Interviewer: A phenylalanine stands out on a loop of our target, the bacterial large ribosomal subunit protein uL5.

Target: MLDAANYTPRLKAQYAETIRAALKEEFGYKNDMMIPKLEKIVLNIGCGAEAVKDSKKAKSAQEDLSKIAGQKAITTTAKKSIAGFRVREDMPMGAKVTLRGERMYEFLDRLITIAMPRIRDFRGVKPSFDGRGNFAMGIKEHIVFPEIDFDKVDEVWGMDIVIATTAKTDAEAKSLLKHFNMPFNA

Starting minibinder: DGEELFEYVGQSMPGNPFPVFAEDPKEFRIYMAMYREEMKEKGLSEEDYEKLYKFLEKLYLSR

Here is the predicted structure of the unmutated complex.
Amino acid sequence: MLDAANYTPRLKAQYAETIRAALKEEFGYKNDMMIPKLEKIVLNIGCGAEAVKDSKKAKSAQEDLSKIAGQKAITTTAKKSIAGFRVREDMPMGAKVTLRGERMYEFLDRLITIAMPRIRDFRGVKPSFDGRGNFAMGIKEHIVFPEIDFDKVDEVWGMDIVIATTAKTDAEAKSLLKHFNMPFNA
Amino acid sequence: DGEELFEYVGQSMPGNPFPVFAEDPKEFRIYMAMYREEMKEKGLSEEDYEKLYKFLEKLYLSR
Repeated sequence: MLDAANYTPRLKAQYAETIRAALKEEFGYKNDMMIPKLEKIVLNIGCGAEAVKDSKKAKSAQEDLSKIAGQKAITTTAKKSIAGFRVREDMPMGAKVTLRGERMYEFLDRLITIAMPRIRDFRGVKPSFDGRGNFAMGIKEHIVFPEIDFDKVDEVWGMDIVIATTAKTDAEAKSLLKHFNMPFNA
Repeated sequence: DGEELFEYVGQSMPGNPFPVFAEDPKEFRIYMAMYREEMKEKGLSEEDYEKLYKFLEKLYLSR
């Protein structure tokens, strides 16, 4: 088994070896500090409808999200009651995990190369950017990730993925993600 | 009305109907980019987006 000190995720190496230089040429950065890079990836599973019926569902989602991330996720709670959804304040309603560094790059690689091809009727990712160089997307079925055993899963969860970058504009962030082979549909 | 917009738009979002996301204002804003794009596809206005944003902000964040 390789120890962590001798291992570099494929996409981290690719960023250092080729992508930084390509971005510098594309946008004409004069200072290497200006070159966009990934900051963090935040994963979220919302399970409110199921959690209303069975209070153990948020824990189940947290366990699955921890497997996907390779890192312990936390459960998240409702901030206030929502009358139409029978939700009580502080009720566990989902799970969240933040990935940085090597685990961030490893997750991104699995997302693009393994999970996305397994999405039903996948036609590319809608370029949902916040106007400041950050990206968000959703996955309807978390079972597209190989860490989840389809035959043993409790519930099929939808999940949200936020990718924060150091880019100053959406165009720079989109180019960064395209170099990682993010399959944007436009 | 923000709650009605949430129900209408939320049914087509991956992590809905009960998003439990982001205590961090930056992460919330990024997450809301998905709602904005979905609302555009449904033909809803920027005013409707502002109503939904305020509803979800109150639900998941404090200012």

What meets that ring?

Designer: The binder's first helix and Phe18 lean on it, the target's Phe85. The binder's long loop and second helix cover the neighbouring strands. Every structure and outcome here is a computed prediction, with no laboratory measurement behind it.

Interviewer: What does the first step, K26L, do?

Designer: Predicted affinity holds about level. In the binder's second helix, Lys26 bridges to the target's Glu39, whereas leucine rests on Asn134. New contacts in the binder's loop may offset the lost charge pair. We keep the starting design.

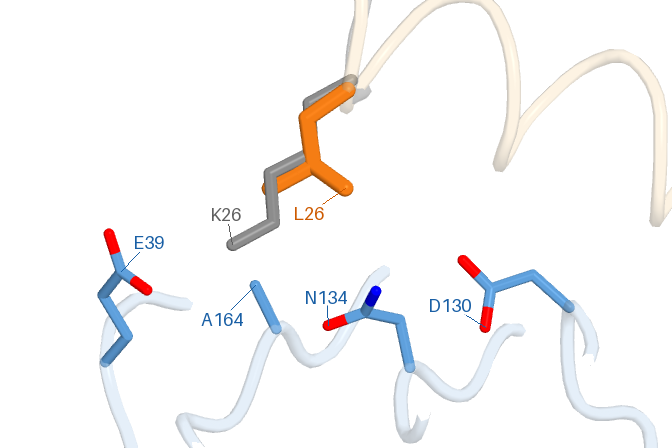
K26L near the target's Glu39 and Asn134, with old side chains gray, new ones orange and target residues blue. Here and below, any dashes link polar atoms that lie close in one sampled model; the text counts only contacts that most of the models share.

Interviewer: And E27K, next door?

Designer: It ranks far lower. The binder's Glu27 pairs with the target's Lys40 and Lys96. Lysine there yields no reliable pose, plausibly because positive charges now face each other.

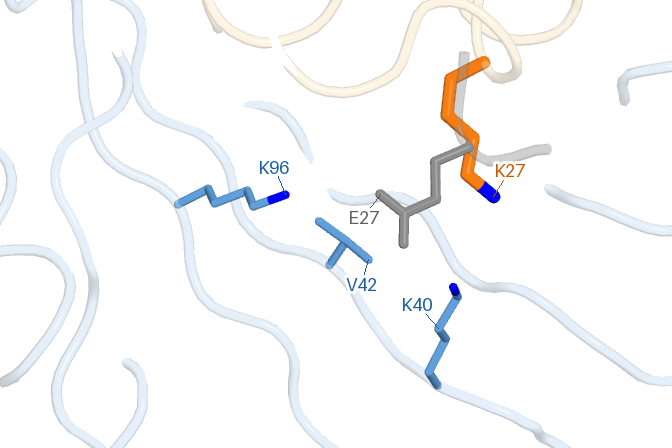
E27K with the target's Lys40, Val42 and Lys96.

Interviewer: How about V20Y, in the long loop?

Designer: The ranking hardly moves. Valine touches the target's Met93, and tyrosine also reaches Thr77 and Ala78, but the extra bulk brings no evident benefit.

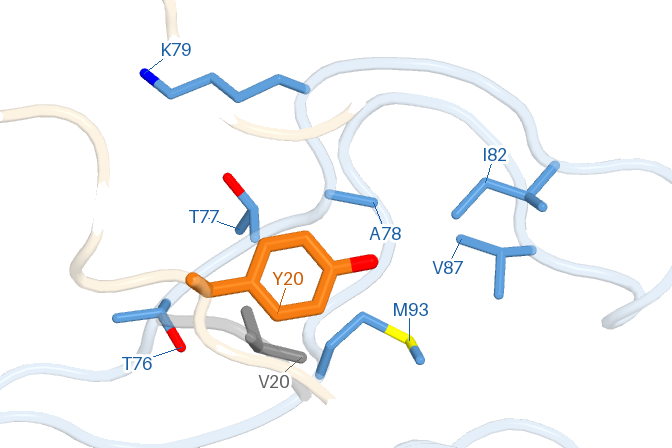
V20Y with the target's Thr77, Ala78 and Met93.

Interviewer: What about E7R+V20D?

Designer: That comes out roughly even. In the first helix, arginine keeps glutamate's contact with the target's Phe85 and hydrogen-bonds to the Gly84 backbone. Asp20 leaves the target's Met93 and only grazes Asn44 and Lys96. Opposing effects could be cancelling.

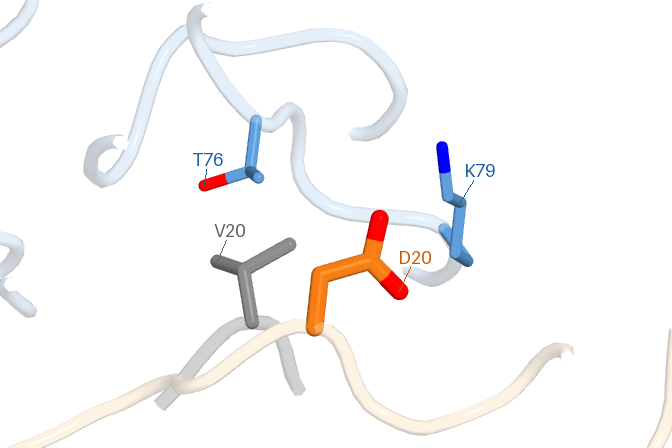
V20D near the target's Thr76 and Lys79, with the old binder laid onto the new pose.

Interviewer: And N16K+P17T?

Designer: Predicted affinity rises sharply, making this the best design so far. Neither old loop residue holds a steady contact. Now both backbones hydrogen-bond to the target's Asp160, Lys16 lies against Gly46, and Thr17 touches Asn44 while its hydroxyl also bonds to Asp160. Unlike proline, threonine has a backbone NH to donate, though this step cannot separate the edits.

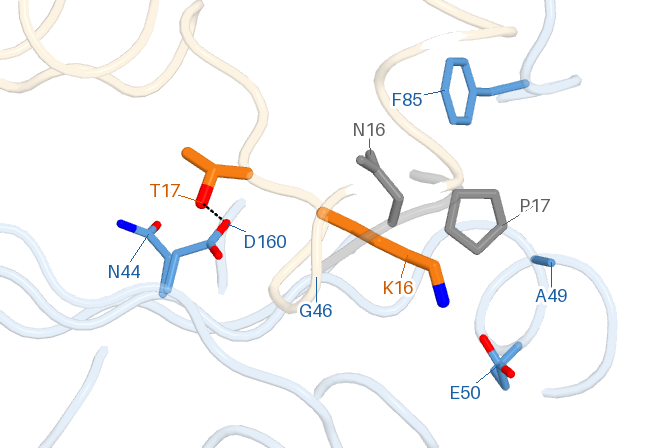
N16K+P17T with the target's Asn44, Gly46 and Asp160.

Interviewer: Building on that, Y31M+S62W?

Designer: The pair falls far behind in the prediction, and the binder shifts. Methionine keeps Tyr31's packing on the target's Val162 but cannot replace its hydroxyl's bond to Asn44. In the third helix, Ser62's hydrogen bond to the target's Lys80 gives way to a glancing tryptophan contact. Either loss could matter.

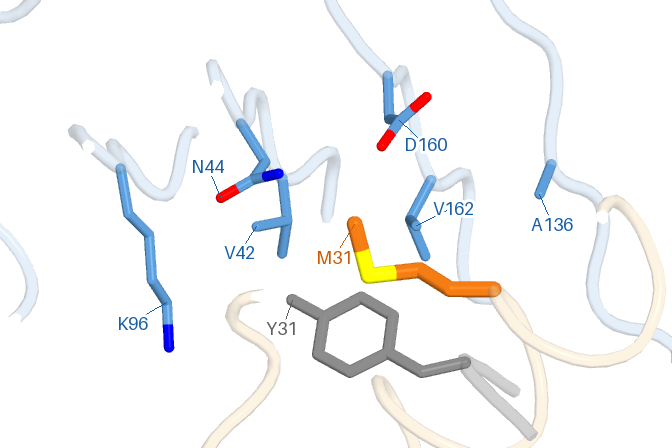
Y31M with the target's Asn44, Asp160 and Val162.

Interviewer: What happens with K26V?

Designer: Predicted affinity falls steeply. Here Lys26 reaches both the target's Glu39 and the Thr165 backbone, while valine merely brushes Asp130 and Asn134. Since leucine was tolerated in the starting design, lysine may matter more in this pose, or branched valine may suit the helix poorly.

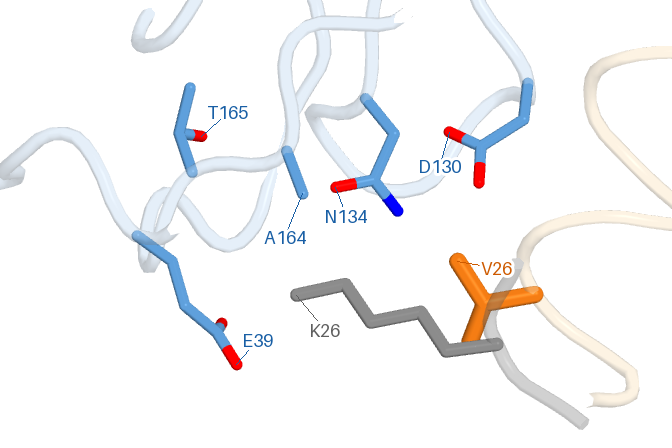
K26V with the target's Glu39, Asn134 and Thr165.

Interviewer: And E7R alone?

Designer: It comes out ahead in the prediction and joins N16K+P17T in the best design so far. Glu7 only skims the target's Gly84 and Phe85, whereas arginine forms a salt bridge with Asp90. That long, positive side chain apparently outweighs some lost packing, including the binder's Phe6 on Phe85.

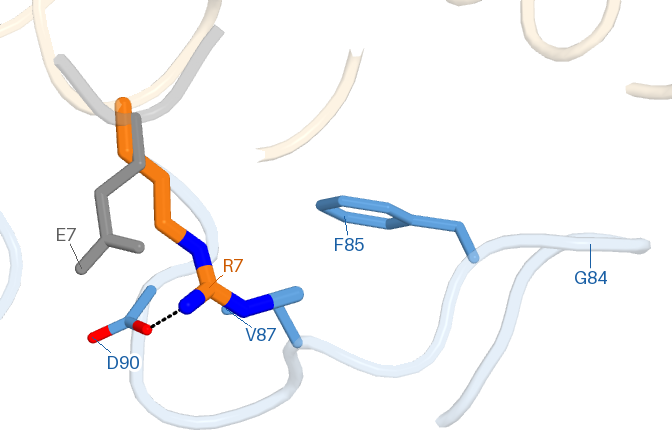
E7R with the target's Gly84, Phe85 and Asp90.

Interviewer: From there, V20D+F21E?

Designer: It ranks much lower, with a shifted pose. Position 20 swaps a faint contact with the target's Ile82 for one with Lys79. Glu21 keeps the backbone bond to the target's Lys96 but loses the ring's packing on Thr76 and Thr77. Either new acid might unsettle the loop.

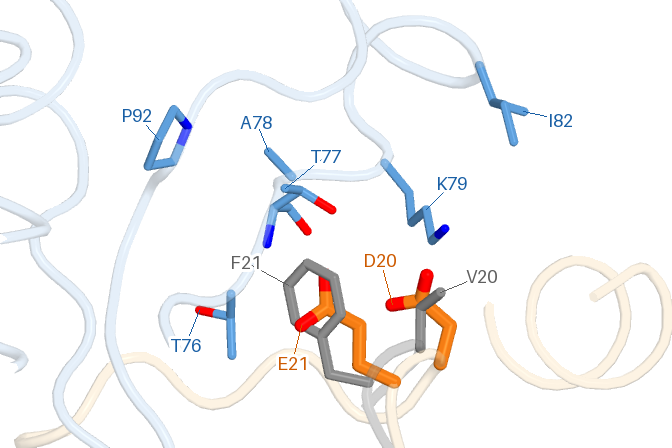
V20D+F21E with the target's Thr76, Thr77, Lys79 and Ile82.

Interviewer: What does V20D do by itself?

Designer: Predicted affinity drops a long way. Aspartate finds no lasting partner, the binder moves, and Lys16 and Thr17 lose their backbone bonds to the target's Asp160. Valine hardly touches the target, so it may instead support this loop shape, which would fit the milder result before the loop was edited.

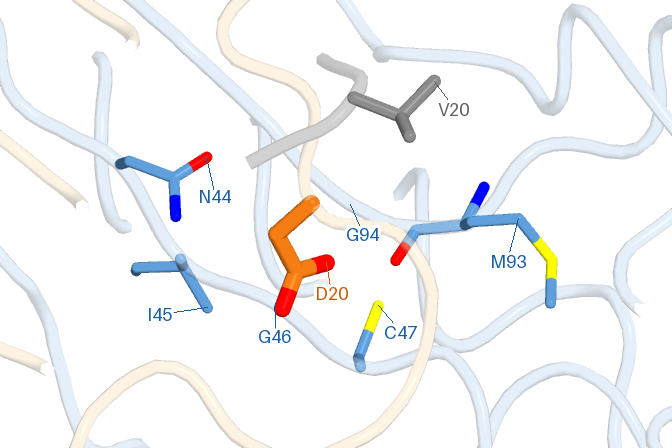
V20D near the target's Asn44, Gly46 and Met93, with the old binder laid onto the new pose.

Interviewer: And V20D+F55Y?

Designer: That lands well behind in the prediction. Asp20 now touches the target's Thr76, and third-helix Tyr55 grazes Ile82, where phenylalanine had no stable contact. The pose shifts and Lys16 again loses its bond to the target's Asp160. V20D could account for the drop.

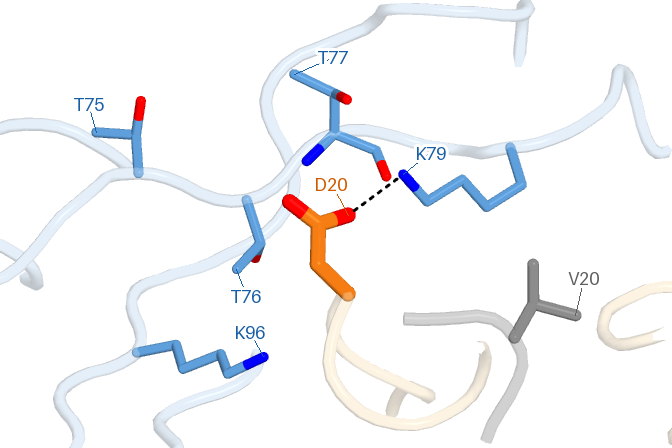
V20D near the target's Thr76 and Lys79, with the old binder laid onto the new pose.

Interviewer: How does F21E fare alone?

Designer: It ranks far lower. Glutamate leaves the target's Thr76, Thr77 and Lys96 for Lys79, and the binder's Glu23 loses its bridges to Lys40 and Arg100. The aromatic ring seems to help seat this end of the loop.

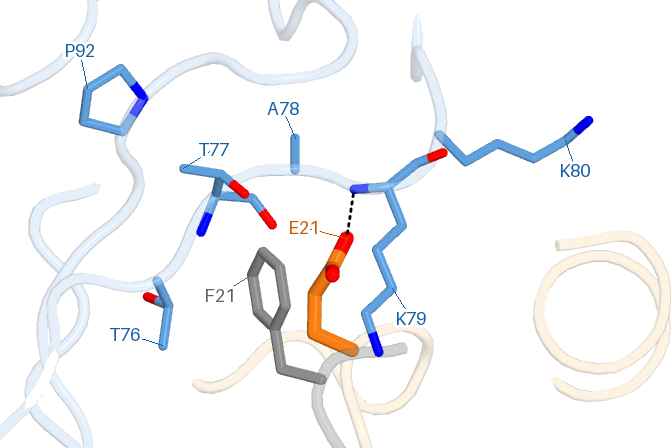
F21E with the target's Thr76, Thr77 and Lys79.

Interviewer: What about restoring proline with T17P?

Designer: Predicted affinity falls heavily. Proline still touches the target's Asp160, but has neither the NH nor the hydroxyl to bond with it, and Lys16's backbone bond goes too. This isolates Thr17 as important, while Lys16's own share remains unknown.

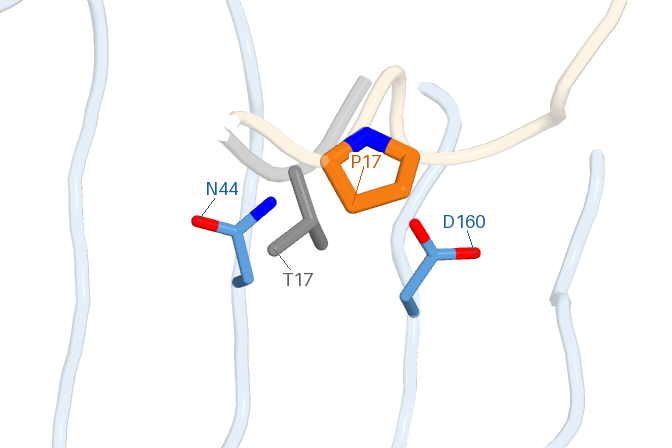
T17P with the target's Asn44 and Asp160.

Interviewer: And K26I+L59M?

Designer: The design ranks much lower. Isoleucine gives up the target's Glu39 and Thr165 for a light touch on Asn134. In the third helix, Met59 sits more firmly on the target's Ile82 than leucine does. The resemblance to K26V points toward position 26, without proving it.

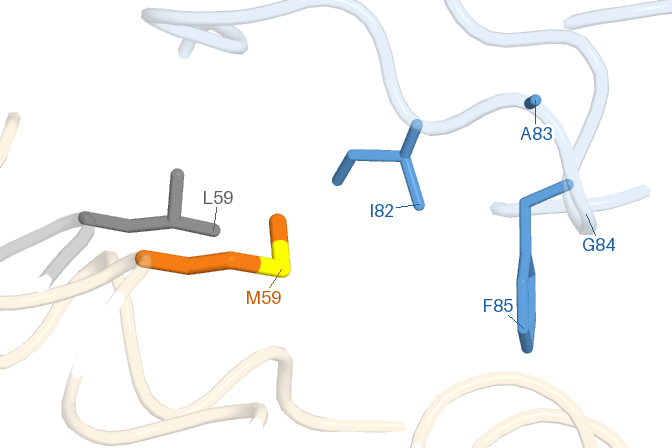
L59M with the target's Ile82 and Ala83.

Interviewer: What follows from F18P?

Designer: It comes out far behind in the prediction. Phe18 rests on the target's Met91 and Pro92, while proline meets Phe85 in a shifted pose. Backbone bonds from the binder's Lys16 and Phe21 vanish, so both the missing ring and proline's rigidity may contribute.

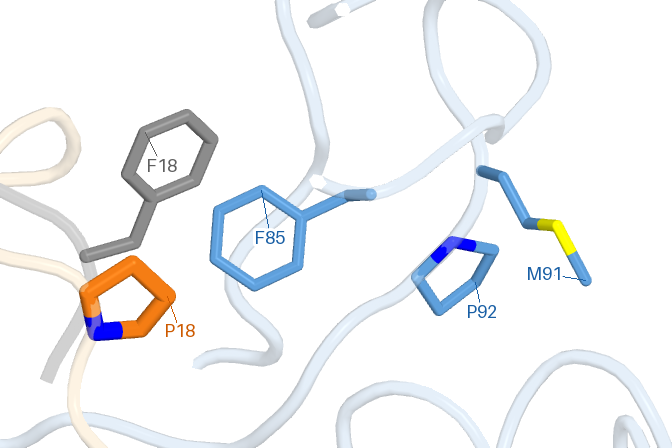
F18P with the target's Phe85, Met91 and Pro92.

Interviewer: And E41G, in the second helix?

Designer: Predicted affinity is essentially unchanged, so the edit is not kept. Glycine loses the salt bridge to the target's Lys126. The binder's Glu37 also pairs with that lysine, perhaps making Glu41 dispensable.

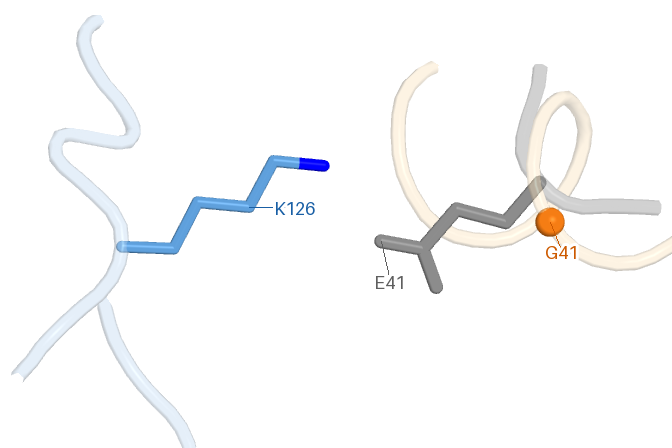
E41G with the target's Lys126.

Interviewer: What about V20D+L61E?

Designer: It ranks far lower. Asp20 loses valine's slight contact with the target's Ile82, and third-helix position 61 has no steady target contact either way. The contacts explain little, though V20D alone fares similarly.

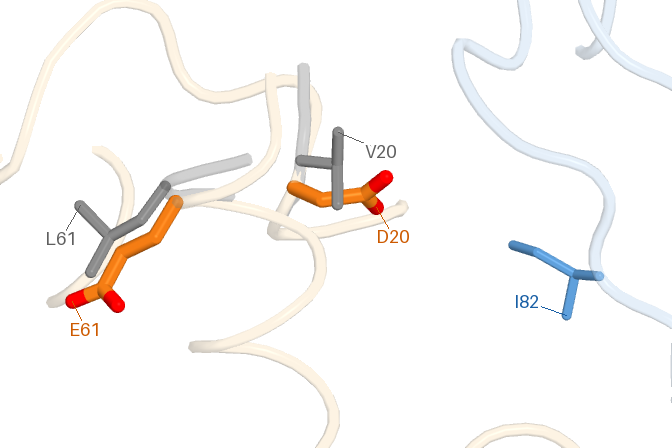
V20D+L61E with the target's Ile82.

Interviewer: Which design is best overall?

Designer: The one carrying E7R+N16K+P17T, which ranks far above the start and has a confidently predicted interface.

Final design: DGEELFRYVGQSMPGKTFPVFAEDPKEFRIYMAMYREEMKEKGLSEEDYEKLYKFLEKLYLSR

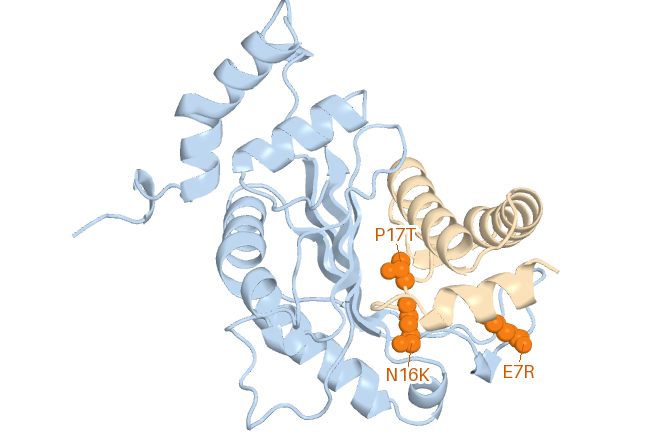
The final complex, with the target pale blue, the binder pale orange and the side chains that differ from the start as orange spheres.

Interviewer: So what does this target want from a binder?

Designer: The predictions favor a loop that hydrogen-bonds to the target's Asp160, through a small hydroxyl-bearing residue at binder position 17 and the backbone around it. They favor aromatic rings at 18, against the target's Met91 and Pro92, and at 21, against Thr76 and Thr77, with valine between them at 20.

They also favor matched charges: the binder's Arg7 for the target's Asp90, Lys26 for Glu39, and Glu27 for Lys40 and Lys96. The binder's Tyr31 looks worth keeping, though it is never edited alone, while Glu41 appears optional. In this pose, they argue against proline at 17 or 18, acids at 20 or 21, short branched side chains at 26, and positive charge at 27.